The target was a DNA binding domain-containing protein of the excisionase family, from Geodermatophilus.

Target sequence: MTSTTGRSSASDLMTLAETAAYLRTPVATLRYWRHLGEGPAGFRLGRRVMFKRADVDAWLDARRRTETH

Starting minibinder: SEEEEDGSPGAPARDLQELTRVIESAAKELLAKRAQGDEKAVRRLFREIQDYRRQALYFYEEAVSKGHYVEEAEEAFQKYERIIKAVQ

Computed backbone of the complex, before any changes:
Amino acid sequence: MTSTTGRSSASDLMTLAETAAYLRTPVATLRYWRHLGEGPAGFRLGRRVMFKRADVDAWLDARRRTETH
Amino acid sequence: SEEEEDGSPGAPARDLQELTRVIESAAKELLAKRAQGDEKAVRRLFREIQDYRRQALYFYEEAVSKGHYVEEAEEAFQKYERIIKAVQ
Repeated sequence: MTSTTGRSSASDLMTLAETAAYLRTPVATLRYWRHLGEGPAGFRLGRRVMFKRADVDAWLDARRRTETH
Repeated sequence: SEEEEDGSPGAPARDLQELTRVIESAAKELLAKRAQGDEKAVRRLFREIQDYRRQALYFYEEAVSKGHYVEEAEEAFQKYERIIKAVQ
């Protein structure tokens, strides 16, 4: 039996509440953005909406690029 | 049509209540910054409050549309409107 380099790599997954806390925004605001089709991409996992940290970070980076000084 | 998984009848009114509390906190900060003469902070906070106002209107209309917890939603929205007028 050979053991290949099999490192279990899991994406950081965040709930709606965790994502709102990460963004420092009200949960209602994140829910509002989702109703508009805005904000970070999320997906359903069972009965919960989940967010990959990488997708949230990418969304933040895109917003920062549109910010002016 | 989209429904909340748990089917909670108070979700829009709950979101509105959260936003009202957030707006109260932002309004308190705005008035403090105004007293300090920090006009940059005042303009930023006012824009944030106006943004929260649009969000609050959405959840208010959702609560009314669904007929769930309308009295709670109306109370929260009236409180929110009073806060907005106080900072203008």

No measurements enter this account; every structure and every effect on binding is a computed prediction.

The first round combined E5K and L19A, and the predicted interaction with the target suffered greatly. The binder's Glu5, in the N-terminal loop, had only grazed target Arg47, while Leu19, in the first helix, had rested against target Ala28. The variant had no reliable pose. Alanine probably reached too short a distance to cover Ala28, and lysine may have brought a positive charge near an arginine, but the round could not separate these effects.

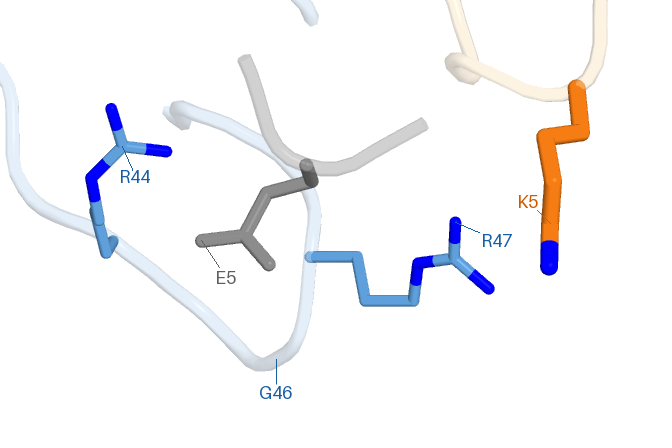
E5K is laid onto the earlier design's pose near target Arg44, Gly46 and Arg47, with the old side chain in gray, the new one in orange and target residues in blue. Throughout, dashed lines are the polar contacts of just the one model drawn; the description keeps to bonds found in a majority of the models.

In the second round, Y52D and F59I were expected to lower affinity sharply. Both lay in the binder's second helix, where Tyr52 had covered target Pro26 and Phe59 had lain against target Ala28, Arg31 and Tyr32. The variant could not be placed with confidence. A short, charged aspartate is a poor partner for a proline ring, and isoleucine, which branches close to the backbone, may have fitted badly in the space left by phenylalanine.

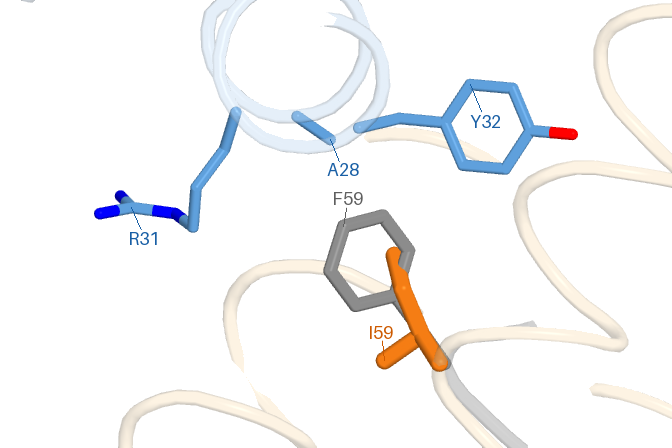
F59I is laid onto the earlier design's pose beside target Ala28, Arg31 and Tyr32.

The third round's mutations, L19I and Y58K, were expected to weaken the complex severely. Besides altering the side chain that met target Ala28, they removed the binder's Tyr58, which had packed against target Tyr32 and His35 and hydrogen-bonded to the histidine. No dependable pose emerged. Lysine lacks a flat face to offer these rings, and isoleucine, though as hydrophobic as leucine, differs in shape, so either could have been responsible.

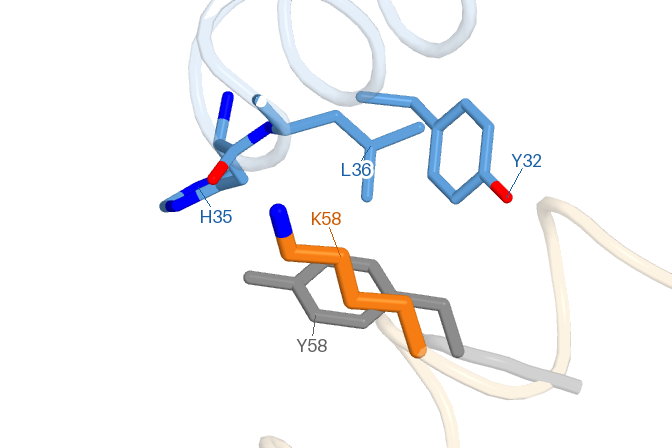
Y58K is laid onto the earlier design's pose beside target Tyr32, His35 and Leu36.

When E4Q and E18I were modeled in the fourth round, the complex was destabilized. The binder's Glu4 had only brushed target Arg31, and glutamine made no lasting contact. Glu18, in the first helix, had packed against target Pro26 and Val27 and hydrogen-bonded to the backbone of Val27 and Ala28, whereas isoleucine merely lay against Ala28. Backbone NH groups at the start of a helix lack partners within it, and a carboxylate suits them well. Losing this cap on the target helix was the likelier cause.

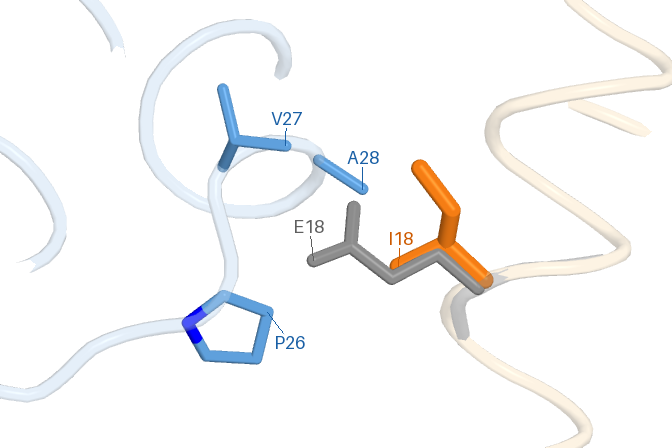
E18I is shown with target Pro26, Val27 and Ala28.

For the fifth round, the prediction was that D15S and E75K weakened binding greatly. The binder's Asp15, in the first helix, had packed against target Ala28 and Arg31 and formed a salt bridge with the arginine. Glu75, in the third helix, had made no persistent contact. The variant's placement was uncertain, but suspicion fell mainly on the serine, which could not supply the negative charge that Arg31 had paired with.

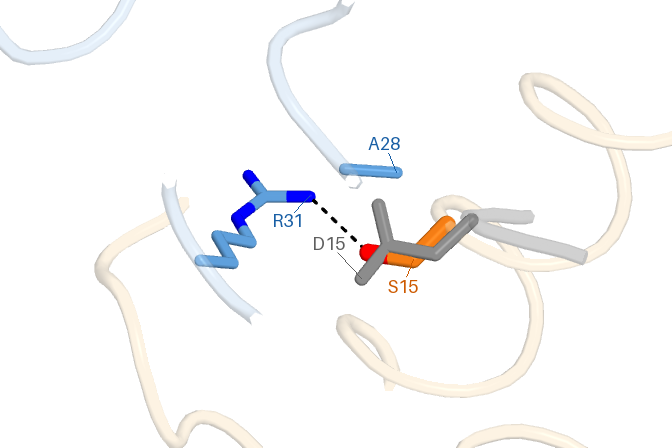
D15S is shown with target Ala28 and Arg31.

Compared with the running best, the sixth round's E18Q and Q55R variant was predicted to be far weaker. The binder's Gln55, in the second helix, had hydrogen-bonded to target Thr29 and packed against Thr29 and Tyr32. No trustworthy pose was found. Arginine may have been too long for this site, while glutamine at position 18 kept the length of glutamate but lacked the charge that probably favored its bonds to the target backbone.

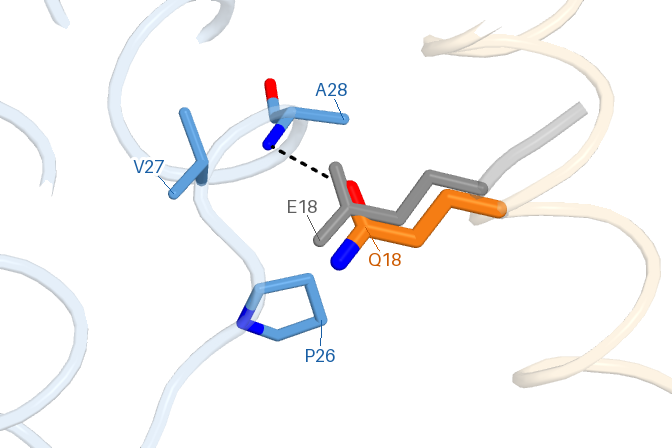
E18Q is shown with target Pro26, Val27 and Ala28.

In the seventh round, with Q50E and Q55M, the modeled interaction suffered badly. Position 50, in the binder's second helix, had no stable contact before or after. Met55 still lay against target Thr29 and Tyr32, but the hydrogen bond to Thr29 was gone and the pose shifted. This suggested that the glutamine amide helped fix the binder's position in a way that packing alone could not.

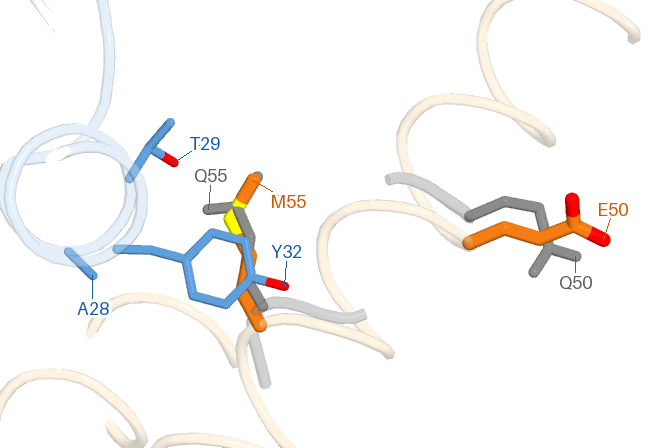
Q55M and Q50E are shown with target Ala28, Thr29 and Tyr32.

The eighth round's Y52F and Q55I were expected to reduce affinity considerably. The binder's Phe52 still covered target Pro26, and Ile55 retained the packing on Thr29 and Tyr32 without the hydrogen bond. A new salt bridge from binder Asp6 to target Arg31, and contact between binder Leu19 and Pro26, did not compensate. The result again pointed to the polar end of Gln55, although the missing tyrosine hydroxyl could also have mattered.

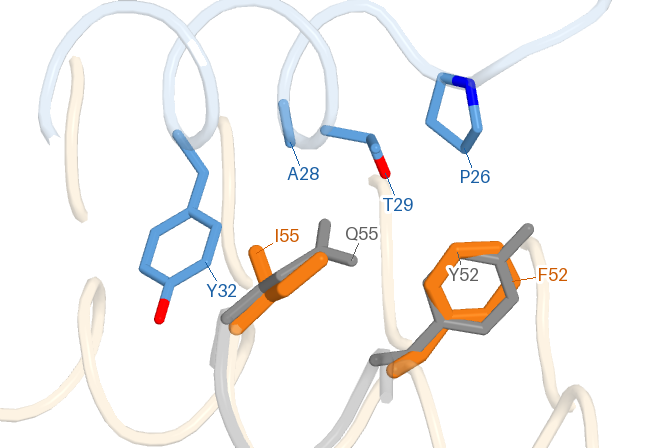
Q55I and Y52F are shown with target Pro26, Ala28, Thr29 and Tyr32.

In the ninth round, E5K and F59L were expected to leave the complex about as strong as before, and the starting design remained the running best. The binder's Lys5 sat near the like charge of target Arg47, and Leu59 kept contact with Ala28 and Tyr32 but not Arg31. Binder Tyr58 lost its hydrogen bond to target His35 and gained packing on Leu36. Apparently neither the ring at position 59 nor that hydrogen bond was indispensable. Because E5K was tolerated here, L19A became the more plausible cause of the first round's loss.

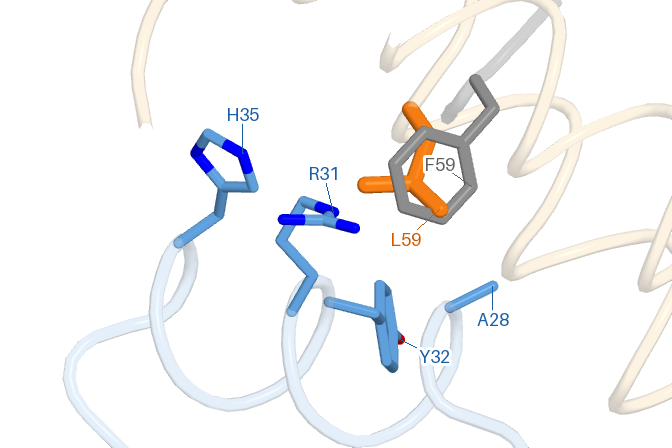
F59L is shown with target Ala28, Arg31, Tyr32 and His35.

Modeling E5P and D15N in the tenth round gave a less stable complex. The binder's Pro5 packed against target Arg31, where glutamate had grazed Arg47. Asn15 kept the contact with Ala28, but its packing and salt bridge with Arg31 gave way to a hydrogen bond. Since asparagine is nearly the same shape as aspartate, the result suggested that charge mattered here, though proline may also have constrained the loop unfavorably.

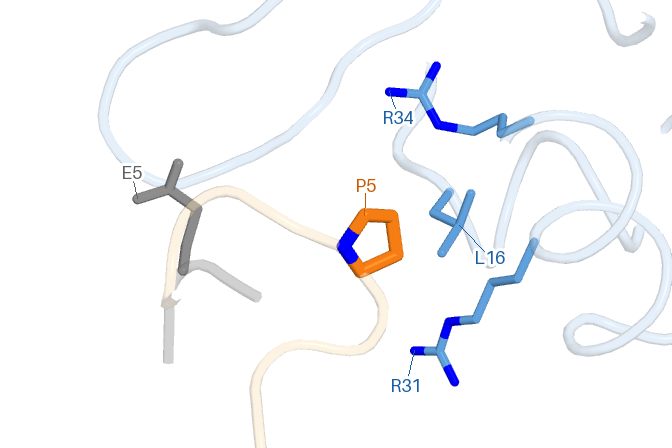
E5P is shown near target Leu16, Arg31 and Arg34, with the old binder laid onto the new pose.

The eleventh round introduced E4G and A11V, which were predicted to strengthen binding, and the variant became the running best. The slight contact of binder Glu4 with target Arg31 disappeared, and neither Gly4 nor Val11, in the first helix, touched the target consistently. Binder Leu19 gained packing on target Pro26. These contacts did little to explain the improvement, although glycine may have let the loop settle more easily.

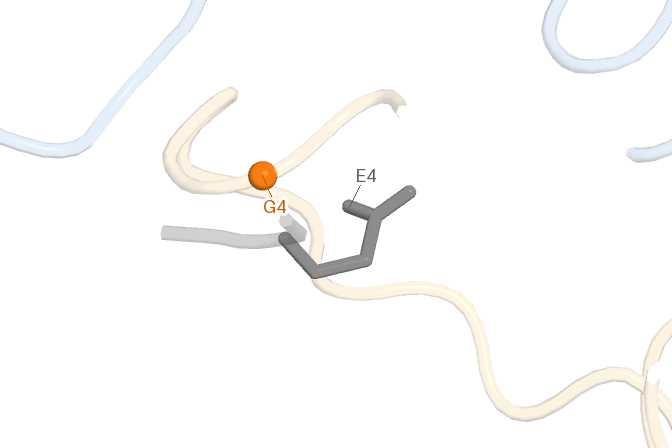
E4G is shown with the old binder laid onto the new pose, with no target residue close enough to be drawn.

Against this new running best, the twelfth round's S8N and D15H variant was predicted to be much weaker. The backbone of Ser8, in the binder's loop, had hydrogen-bonded to target Arg31, and Asp15 had formed its salt bridge with the same residue. The variant lacked a credible pose. Histidine, bulkier and without negative charge, was probably a poor partner for the arginine, though asparagine may also have disturbed the loop.

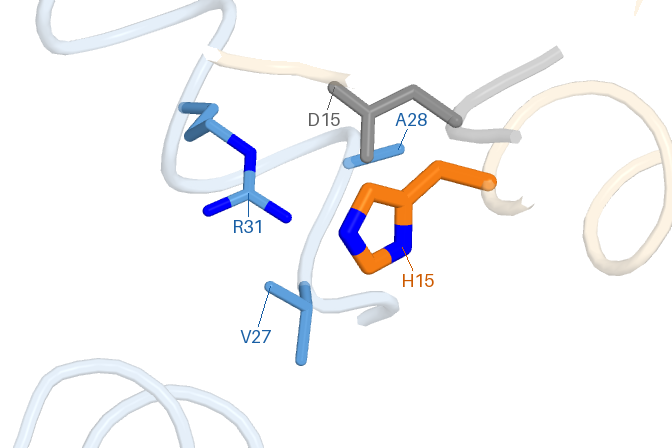
D15H is laid onto the earlier design's pose beside target Val27, Ala28 and Arg31.

The predicted interaction benefited from E5D and G7L in the thirteenth round, and both were carried forward. The binder's Glu5 had only skimmed target Arg44 and Arg47, whereas Asp5 packed against Arg47 and formed a salt bridge with it. Gly7 had lain loosely by Arg47, Arg48 and Val49, while Leu7 packed against Arg44 and Arg47. Binder Asp6 gained a hydrogen bond to the backbone of target Val49, and Val11 and Asp15 gained packing on Arg31, although Leu19 left Pro26. Arginine offers both a charged tip and a hydrocarbon stem, and the loop appeared to exploit both, though neither mutation could be credited alone.

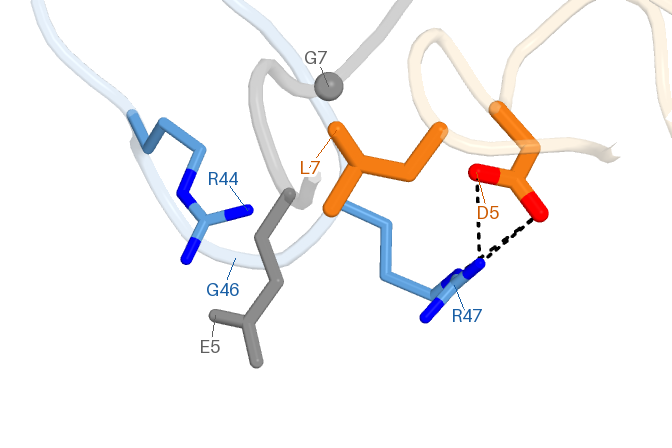
E5D and G7L are shown with target Arg44, Gly46 and Arg47, with the old binder laid onto the new pose.

In the fourteenth round, V11M and Y52W were expected to lower affinity. The binder's Met11 packed against target Arg31 as valine had, but Trp52 made only glancing contact with Pro26 and Thr29. Binder Asp6 also exchanged its salt bridge with Arg31 for a hydrogen bond through its own backbone. The larger ring seemed to fit the proline less well, and the longer methionine may have unsettled the arginine.

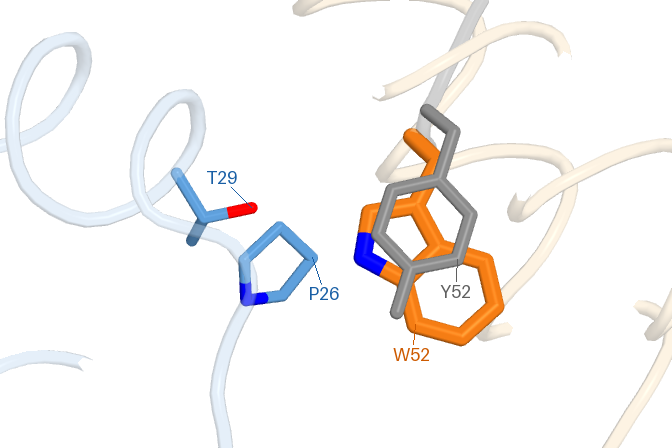
Y52W is shown with target Pro26 and Thr29.

The fifteenth round's L7Y and E18T were expected to weaken the complex greatly. The binder's Tyr7 packed against target Arg44 and Val49 but no longer against Arg47. Thr18 scarcely reached Pro26 and lost the hydrogen bonds to the backbone of Val27 and Ala28. Threonine was probably too short, as well as uncharged, to cap the target helix, although the altered loop packing may have added to the loss.

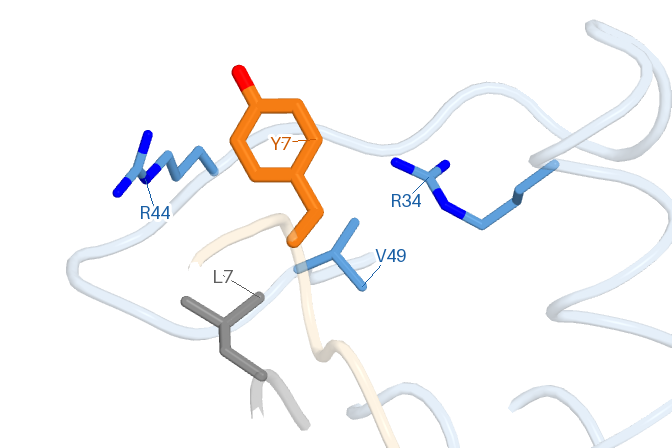
L7Y is shown with target Arg34, Arg44 and Val49, with the old binder laid onto the new pose.

When D15L and R54H were modeled in the sixteenth round, the complex was strongly destabilized. The binder's Arg54, in the second helix, had been in only marginal contact with target Tyr32, while Asp15 had engaged Ala28 and Arg31. The variant could not be positioned reliably. Leucine could offer packing but no salt bridge, so the loss of charge again seemed the likelier explanation.

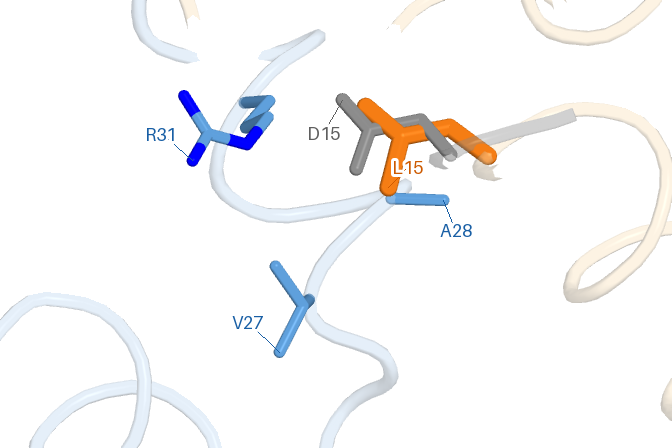
D15L is shown with target Val27, Ala28 and Arg31.

In the seventeenth round, A13L and L31K were predicted to strengthen binding, and both were kept. These positions lay in the binder's first helix, and neither made lasting contact with the target before or after. The contacts therefore did not account for the gain, which may have arisen indirectly through the binder's own fold or surface charge.

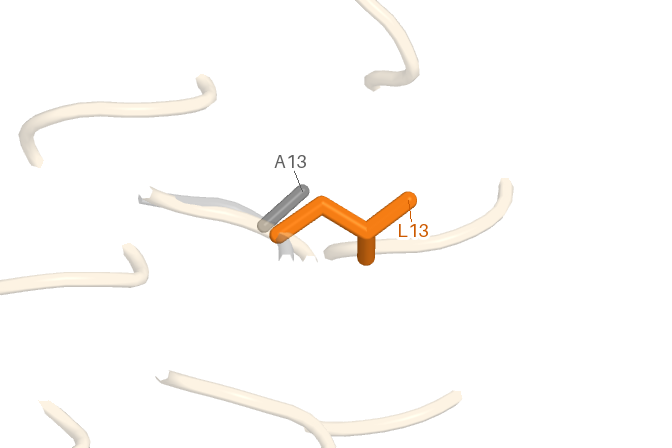
A13L is shown, with no target residue near enough to be drawn.

This variant was the best overall, carrying E4G, E5D, G7L, A11V, A13L and L31K. It had a confidently modeled interface and was predicted to bind far better than the starting design.

Final sequence: SEEGDDLSPGVPLRDLQELTRVIESAAKELKAKRAQGDEKAVRRLFREIQDYRRQALYFYEEAVSKGHYVEEAEEAFQKYERIIKAVQ

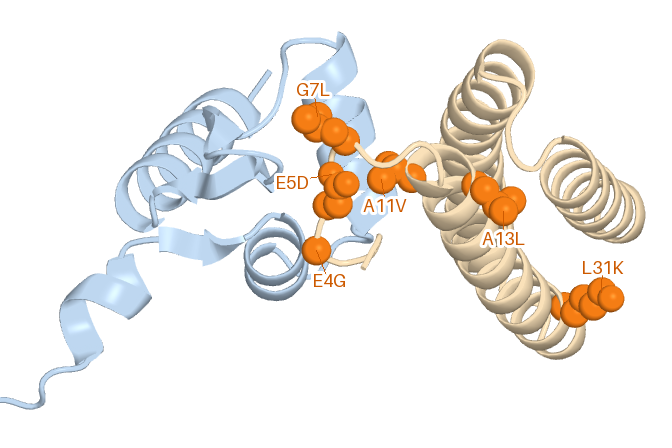
The whole final complex is shown with the target in pale blue, the binder in pale orange and the side chains that differ from the start as orange spheres.

The predictions favored a binder that held the target helix running from Val27 to His35 with well-placed polar groups: Asp15 paired with target Arg31, Glu18 capping the backbone of Val27 and Ala28, and Gln55 hydrogen-bonded to Thr29. Every variant that replaced one of these fared worse, although each carried another mutation too. Around them, the favored packing came from binder Leu19 on target Ala28, Val22 and Tyr52 on Pro26, Tyr58 on Tyr32 and His35, and Phe59 on Ala28, Arg31 and Tyr32, with leucine apparently tolerated at position 59.

The predictions also favored an acidic N-terminal loop with a hydrophobic residue to meet the target's arginines. Binder Asp5 paired with target Arg47, Asp6 paired with Arg31 and bonded to the backbone of Arg47 and Val49, and the Gly4 backbone bonded to Arg48. Leu7 lay against Arg44 and Arg47, and nearby Val11 against Arg31. The changes to avoid, on this computed evidence, were removing the negative charge at position 15 or 18, replacing the amide at 55, reshaping Leu19, and putting charged or oversized side chains in place of the binder's interface tyrosines.